The target was an EthD domain-containing protein from Chaetothyriales. Its site was a largely nonpolar surface running from a helical stretch, through a loop, onto a strand.

Target sequence: MTFHVQVLYPNDEGAKFDLDYYVKTHMPLVVEKWSKYGLKGYNVTEYKPGPDGAKPKYSTSGTLIWDKPEDVQTAMGSGDDAAAIFGDIPNFSNVQPIILSGPIVDSK

Starting design, an 86-residue minibinder: SKKELKEKSEKKFKRALITFGNMYQYFKEKAREKFGIEISLNTFKKIVERAYLEVYEETGDPDKVSYKDIFDRIIELIEEYKKELQ

Here is the predicted structure of the unmutated complex.
């Protein structure tokens, strides 16, 4: 069963996010550290204003794609590998991410 | 020197706070799932500090403090926190 971990970066007043660093440096680091624990791939979404022009609640998300939720638990507890990933966040974001996870229950 | 060792430990603690702070939502959900409790960010930061100190005190050497040991200690301390609420 495909399992997604979605990492969302809040876009509150004063939030800053370096998308170029995230795409070019951070996400390759994530792949480098976590492919051995079963990370299958990722998507990065840059959010745009809604139909009313309102500022999006989140500026960016990274979706991490896994086959098994057990692999996510192993990756999160992977010691220095996880520390390298989460310790890198200040290089591109001044806010803590929101982390959501769950199985994909339908796709086409 | 002992001054350099203390400065190194303080740097590592600050890095641990950043690292585990960015994992707060993971631990918040884990606490709800495993122990049925809610943990505020402030409480979580205190747990991280205590976890770091307990692991650090085992050797007195910041180079021997592993993030895996801190991670595991955080889980243990969350369980202890549940017992304090009862």
């Amino acid at each position: 069963m495909t399992f997604h971990v979605q990492v969302l970066y809040p876009n509150d007043e004063g939030a800053k996010f370096d998308l170029d660093y995230y795409v070019k440096t951070h996400m390759p680091l994530v792949v480098e550290k976590w492919s051995k624990y079963g990370l299958k791939g990722y998507n990065v979404t840059e959010y745009k204003p809604g139909p009313d022009g309102a500022k999006p609640k989140y500026s960016t998300s990274g979706t991490l794609i896994w086959d098994k939720p057990e692999d996510v638990q192993t990756a999160m507890g992977s010691g220095d590998d996880a520390a390298a990933i989460f310790g890198d966040i200040p290089n591109f974001s001044n806010v803590q991410p929101i982390i959501l996870s769950g199985p994909i229950v339908d796709s086409k | 020197s002992k001054k350099e060792l203390k400065e190194k430990s303080e740097k590592k603690f600050k890095r641990a706070l950043i690292t585990f702070g960015n994992m707060y939502q993971y631990f918040k959900e884990k606490a709800r799932e495993k122990f049925g409790i809610e943990i505020s960010l402030n409480t979580f930061k205190k747990i991280v500090e205590r976890a770091y100190l307990e692991v650090y005190e085992e050797t007195g050497d910041p180079d021997k403090v592993s993030y895996k040991d801190i991670f595991d200690r955080i889980i243990e301390l969350i369980e202890e926190y549940k017992k304090e609420l009862q």

Binding was never measured, and every structure and outcome described here was predicted by computation.

At the start, the binder's first helix supplied most of the interface. Its Ile18, Thr19, Asn22, Met23 and Tyr26 lay along the target's helical stretch, from Pro90 back to Met76. The backbone of binder Gly21 hydrogen-bonded to Gln96 in the target's loop, and binder Gln25 reached the strand. Tyr67 and Phe71, on the binder's third helix, covered the target around Gly77 and Gly79. Each new design was made from the best one so far, called the working design, and compared with it.

The first design combined M23P, Y67V and K68V, and predicted affinity fell sharply. Binder Met23 had rested against target Met76 and Phe86, Tyr67 had covered target Gly79 and Ala83, and Lys68 had only grazed the site. The variant could not be placed reliably. Proline probably disturbed the first helix, though its effect could not be separated from that of the valines.

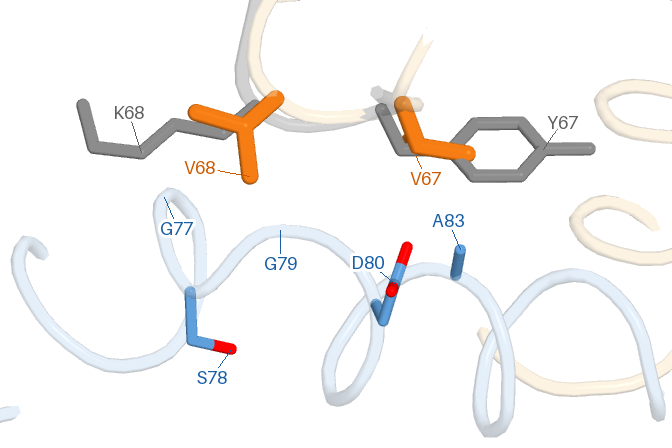
Y67V and K68V laid onto the earlier pose near target Gly77, Gly79 and Ala83, with old side chains gray, new ones orange and target residues blue. Throughout, dashed lines are the polar contacts of just the one model drawn; the description keeps to bonds found in a majority of the models.

With I18Q, in the first helix, the modelled interaction became much weaker. Ile18 had leaned on target Pro90, and no dependable pose emerged for the variant. A proline ring offers a hydrocarbon surface, which likely suited isoleucine better than a polar amide.

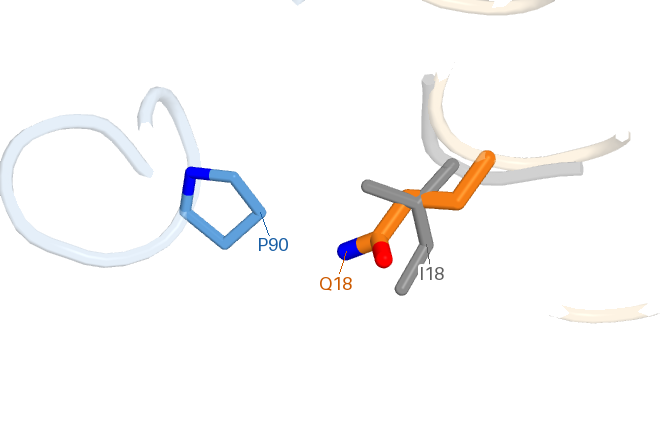
I18Q beside target Pro90.

Y26N, L41S and F71Y together gave far lower predicted affinity. The binder's Tyr26 and Phe71 had both met target Met76, while its Leu41, on the second helix, brushed target Gln96. All three edits added polarity and may have spoiled the nonpolar cover over the site, but the new pose was too uncertain to show this.

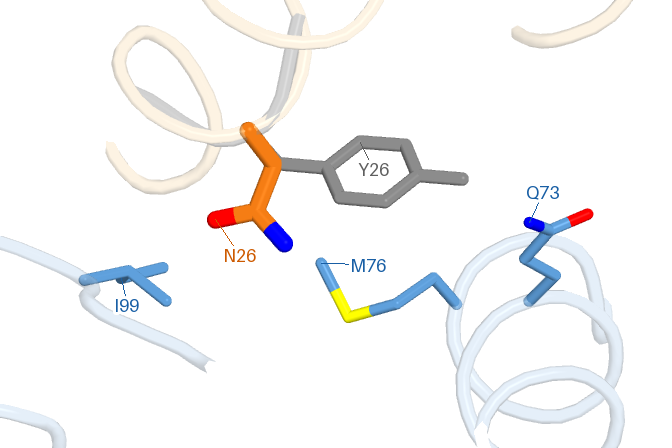
Y26N laid onto the earlier pose, with target Gln73, Met76 and Ile99.

N22Q lengthened a first-helix side chain by one carbon, and predicted affinity dropped steeply. Asn22 had hydrogen-bonded to the backbone of target Phe86 while nestling among Phe86, Ile89 and Pro97. Glutamine carries the same amide, yet yielded no trustworthy complex, suggesting that reach mattered here as well as chemistry.

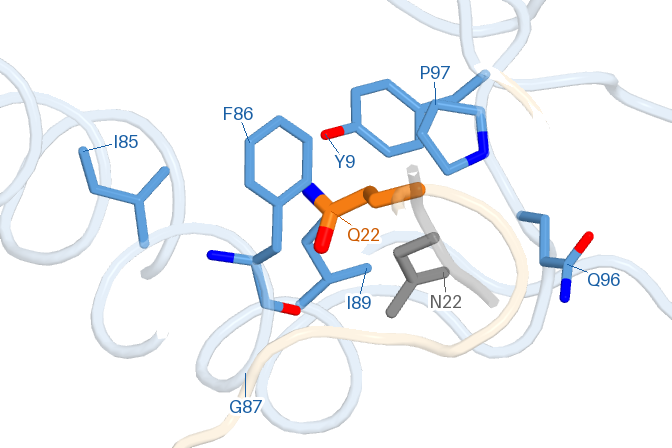
N22Q laid onto the earlier pose, among target Phe86, Ile89, Gln96 and Pro97.

E29Q, farther along the first helix, made the modelled interaction stronger. Glu29 had made no lasting contact, whereas Gln29 lightly touched target Ile99 and Ser101, and neighbouring binder Lys30 gained a hydrogen bond to target Gln73. Removing the negative charge may have eased the approach to the strand or freed the lysine. The edit entered the working design.

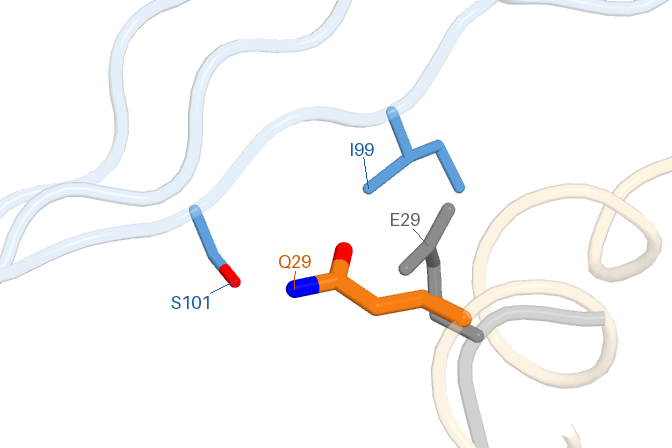
E29Q near target Ile99 and Ser101.

I18Q was tried again with Gln29 present, and predicted affinity was much lower. Where Ile18 had sat against target Pro90, the glutamine version had no reliable placement. The gain farther along the helix apparently could not offset a polar residue here.

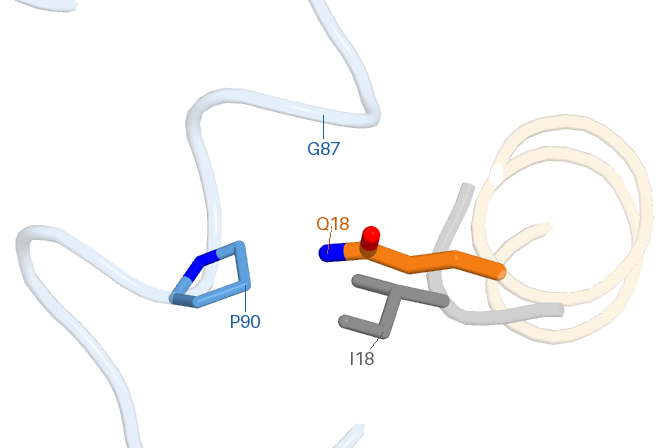
I18Q with target Gly87 and Pro90.

A design carrying L41M, Y67F and F71I weakened the modelled interaction greatly. Binder Leu41 had been marginal to the interface, but Tyr67 had covered target Gly79 and Ala83, and Phe71 target Met76 and Gly77. The new contacts could not be established. Nonpolar replacements were evidently not enough, although the lost hydroxyl, the lost ring and the methionine all remained possible causes.

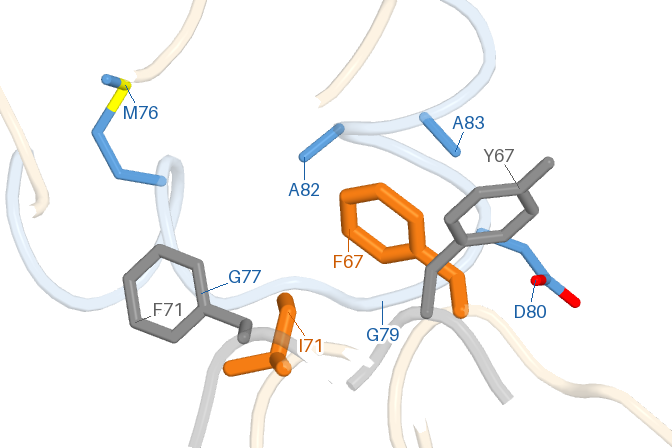
Y67F and F71I near target Met76, Gly77, Gly79 and Ala83.

Y67I alone brought a large fall in predicted affinity. Ile67 still met target Gly79 and Ala83, as the tyrosine had, but the first helix suffered. Binder Asn22 lost target Pro97, binder Gln25 lost target Ile99, and the hydrogen bond from binder Lys30 to target Gln73 disappeared. The broad tyrosine ring may have propped the whole binder at an angle that a shorter, branched side chain could not maintain.

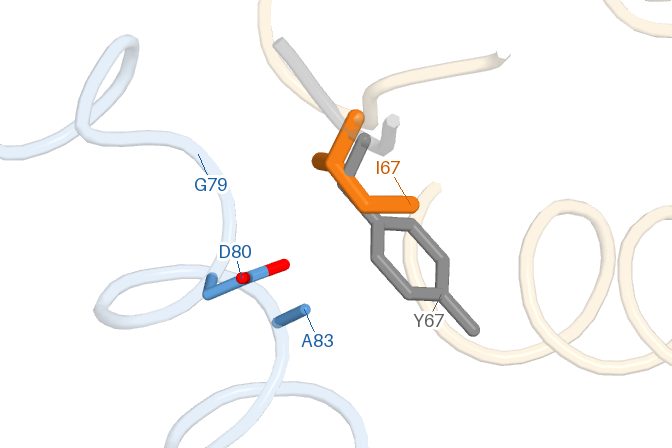
Y67I beside target Gly79, Asp80 and Ala83.

Q25S shortened a first-helix side chain, and predicted affinity rose. Gln25 had lain against target Ile98 and Ile99. Ser25 kept those contacts and added a hydrogen bond to the backbone of Ile99. A short hydroxyl side chain can reach a nearby backbone with little flexibility to give up, which plausibly explained the gain. Ser25 joined Gln29 in the working design.

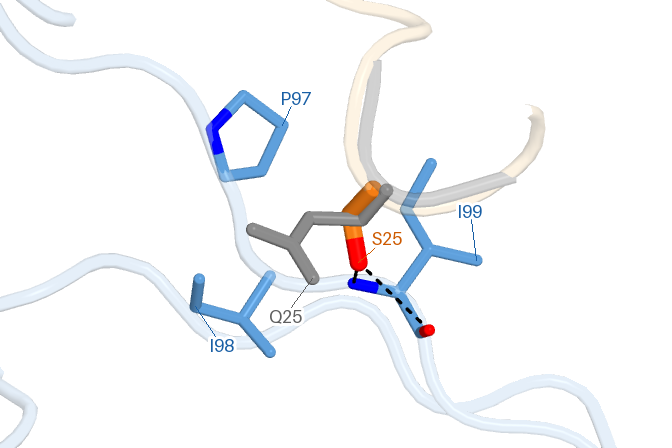
Q25S alongside target Pro97, Ile98 and Ile99.

After M23Y, Y26I and Y67T, the modelled interaction was far weaker. The original binder residues had covered target Met76, Gly79, Ala83 and Phe86, and their replacements found no convincing pose. Tyrosine may have crowded position 23 while the other two sites lost reach, but no single edit could be blamed.

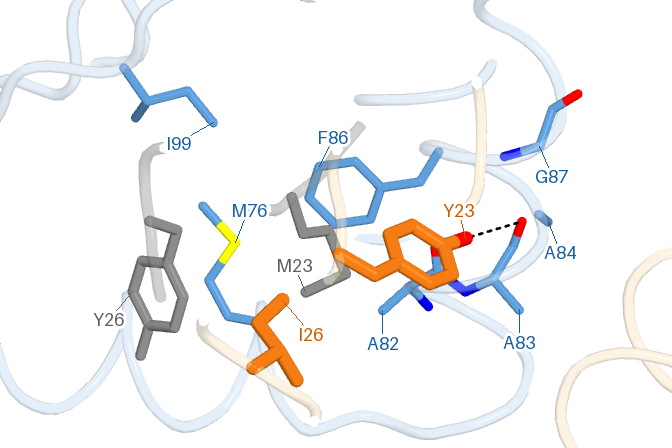
M23Y and Y26I near target Met76, Ala83, Phe86 and Ile99.

N22Y, Y24H and S25V, clustered in the first helix, lowered predicted affinity severely. Binder Tyr24 had only skimmed target Gln96, whereas Asn22 and Ser25 had bonded to the target backbone at Phe86 and Ile99. The variant's placement was uncertain. Valine has no hydroxyl and tyrosine is much longer than asparagine, so losing those bonds was a likely contributor.

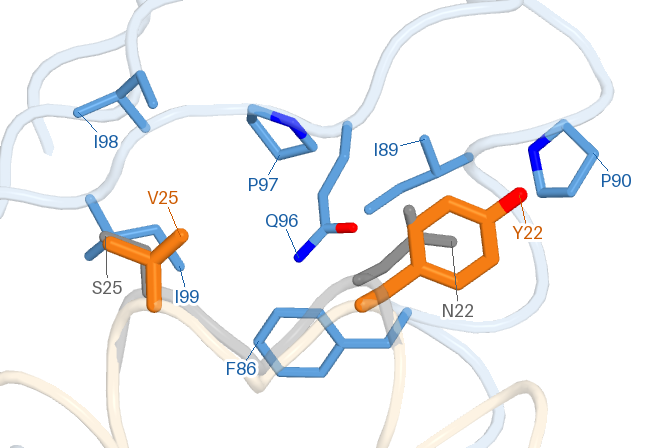
N22Y and S25V with target Phe86, Ile89, Pro97, Ile98 and Ile99.

I18Q, now alongside both Ser25 and Gln29, lowered predicted affinity, though less drastically than before. This time Gln18 stayed against target Pro90, as Ile18 had. The serine's hydrogen bond may have helped hold the pose, while glutamine remained a poorer partner for the proline ring.

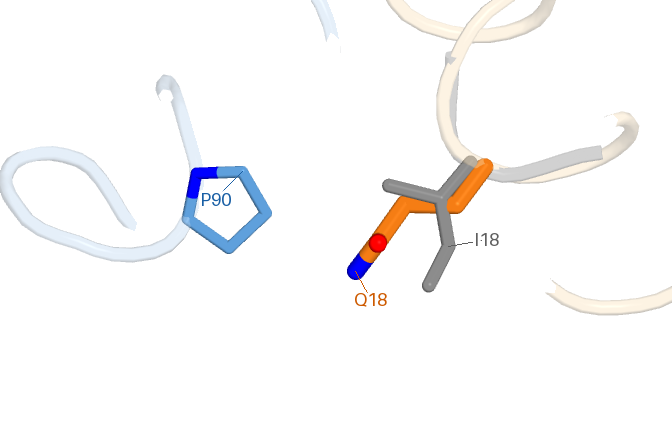
I18Q and the ring of target Pro90.

Next came Y26K, K30A and F71W, and the modelled interaction got much weaker. Binder Tyr26 and Phe71 had flanked target Met76, while Lys30 by now only brushed target Gln73. No credible pose remained. A charge beside the methionine or an oversized ring at position 71 could have been responsible, but neither was tested alone.

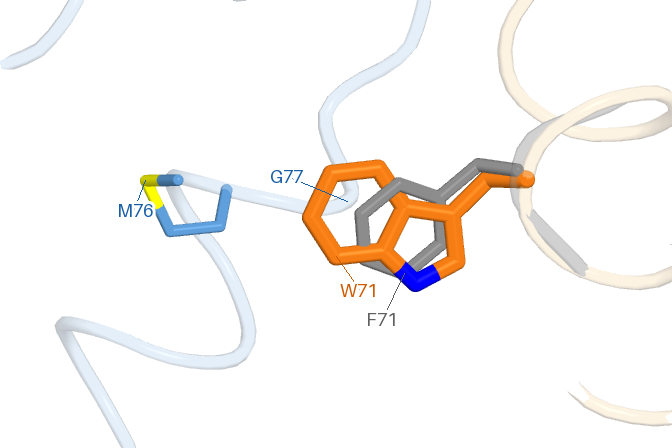
F71W laid onto the earlier pose, beside target Met76 and Gly77.

E54Q, on the second helix, left predicted affinity about the same. Neither glutamate nor glutamine made steady contact with the target, so neutralising a charge away from the site seemed to matter little. The edit was not kept.

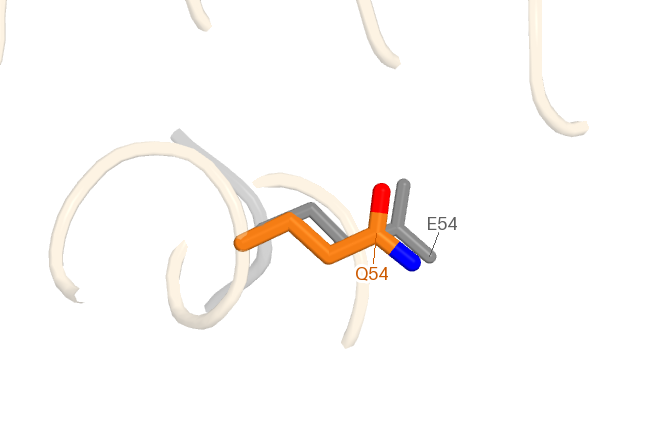
E54Q, with no target residue near enough to be drawn.

When N22Y was made by itself, predicted affinity fell a long way. Tyr22 retained contact with target Phe86, Ile89 and Pro97 and spread onto Pro90 and Gln96. However, the hydrogen bond to the Phe86 backbone was gone, and binder Ile18 no longer rested on target Pro90. The ring's wider coverage apparently did not repay the lost bond and the displaced neighbour.

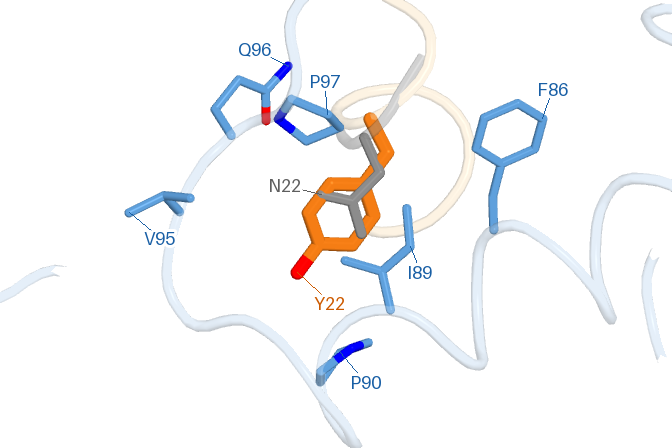
N22Y among target Phe86, Ile89, Pro90, Gln96 and Pro97.

The combination of M23I, Y24L and F71M produced a far weaker modelled interaction. Binder Met23 and Phe71 had shared target Met76, with Tyr24 at the fringe near target Gln96. The replacements were all hydrophobic, which hinted that shape mattered, but without a dependable pose the contacts could not explain the result.

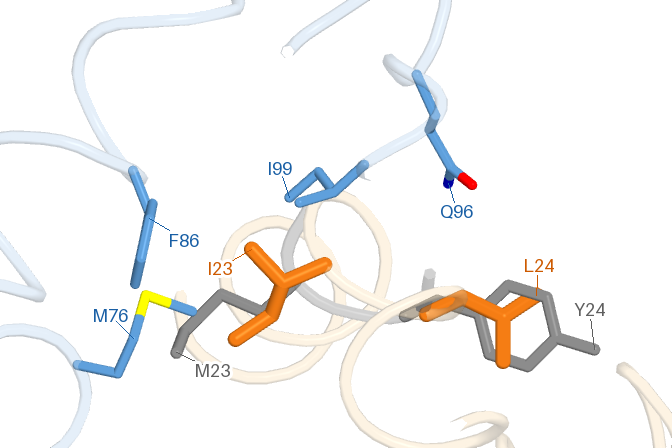
M23I and Y24L near target Met76, Phe86, Gln96 and Ile99.

With K30Q, in the first helix, predicted affinity was essentially unchanged. Glutamine grazed target Gln73 just as lysine had, suggesting that the positive charge contributed little at this stage. The working design kept Lys30.

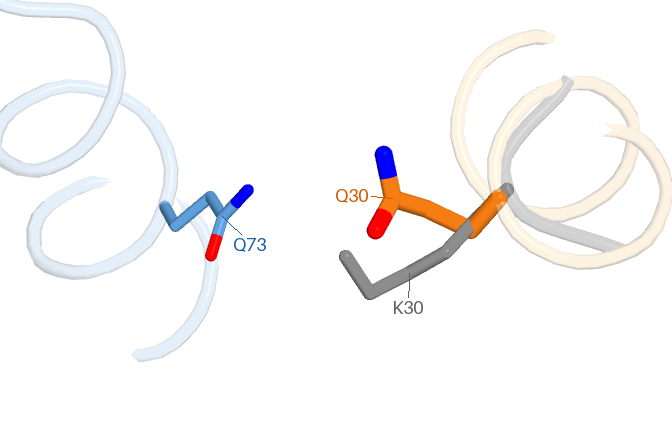
K30Q beside target Gln73.

T19I, K30L and T59V were made together, and predicted affinity was higher. Ile19 lay against target Ala83 as Thr19 had, Leu30 gave up the light touch on target Gln73, and position 59 on the second helix stayed clear of the target. Elsewhere, binder Arg15 settled against target Gly87 and hydrogen-bonded to its backbone, and binder Met23 extended to target Ala82. Isoleucine may have suited the alanine's methyl group and seated the helix better, but its share was not isolated. All three edits were carried forward.

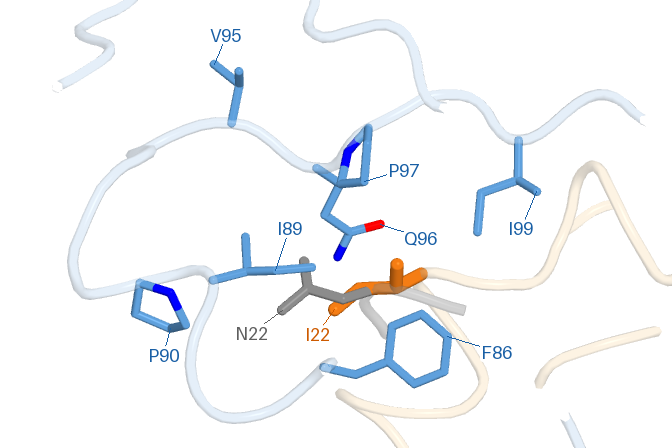

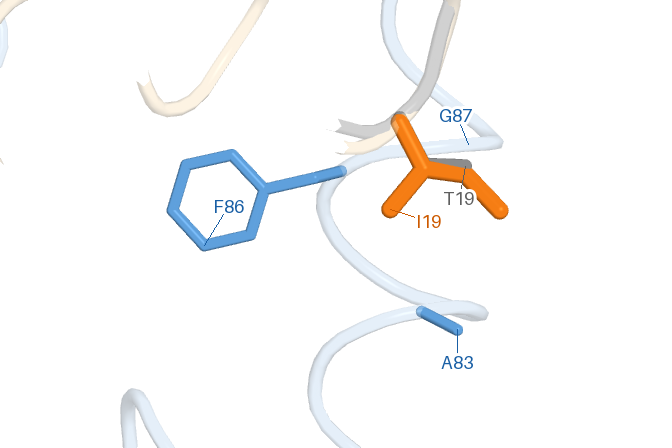

T19I near target Ala83, Phe86 and Gly87.

That design was the best overall. It carried T19I, Q25S, E29Q, K30L and T59V, and its predicted affinity was far higher than that of the starting design. Just before those three edits were made, N22I had been tried on the same working design, and predicted affinity had fallen sharply. Isoleucine could not supply the hydrogen bond from Asn22 to target Phe86, and the variant had no reliable pose.

Final sequence: SKKELKEKSEKKFKRALIIFGNMYSYFKQLAREKFGIEISLNTFKKIVERAYLEVYEEVGDPDKVSYKDIFDRIIELIEEYKKELQ

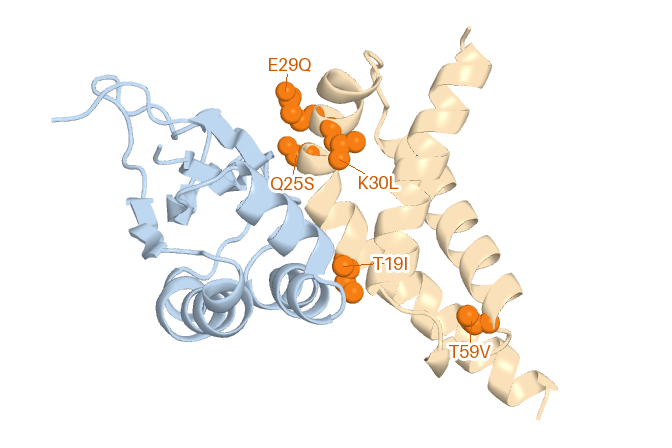
The whole final complex, with the target pale blue, the binder pale orange and side chains that differ from the start as orange spheres.

Against this target, the predictions favored a helix that laid nonpolar side chains on the helical stretch and used short polar ones to reach exposed backbone. Binder Asn22 bonded to target Phe86, and a longer amide, an aromatic ring and a branched hydrocarbon all fared far worse there. At binder position 25, serine was preferred to glutamine, probably for its bond to target Ile99. Binder Gly21 and Arg15 added hydrogen bonds to target Gln96 and Gly87, though neither was varied.

Around those bonds, the favored binder placed Ile18 on target Pro90, Ile19 on target Ala83, and Met23, Tyr26 and Phe71 around target Met76. The last four were only edited in combinations, so their individual needs remained uncertain. At binder position 67, tyrosine was strongly preferred to isoleucine over target Gly79 and Ala83. At the rim, glutamine was favored over glutamate at position 29, while positions 30 and 54 tolerated change. The predictions argued against a polar amide at 18, replacing Asn22, trading the ring at 67 for a short branched side chain, and reshaping several residues around target Met76 at once.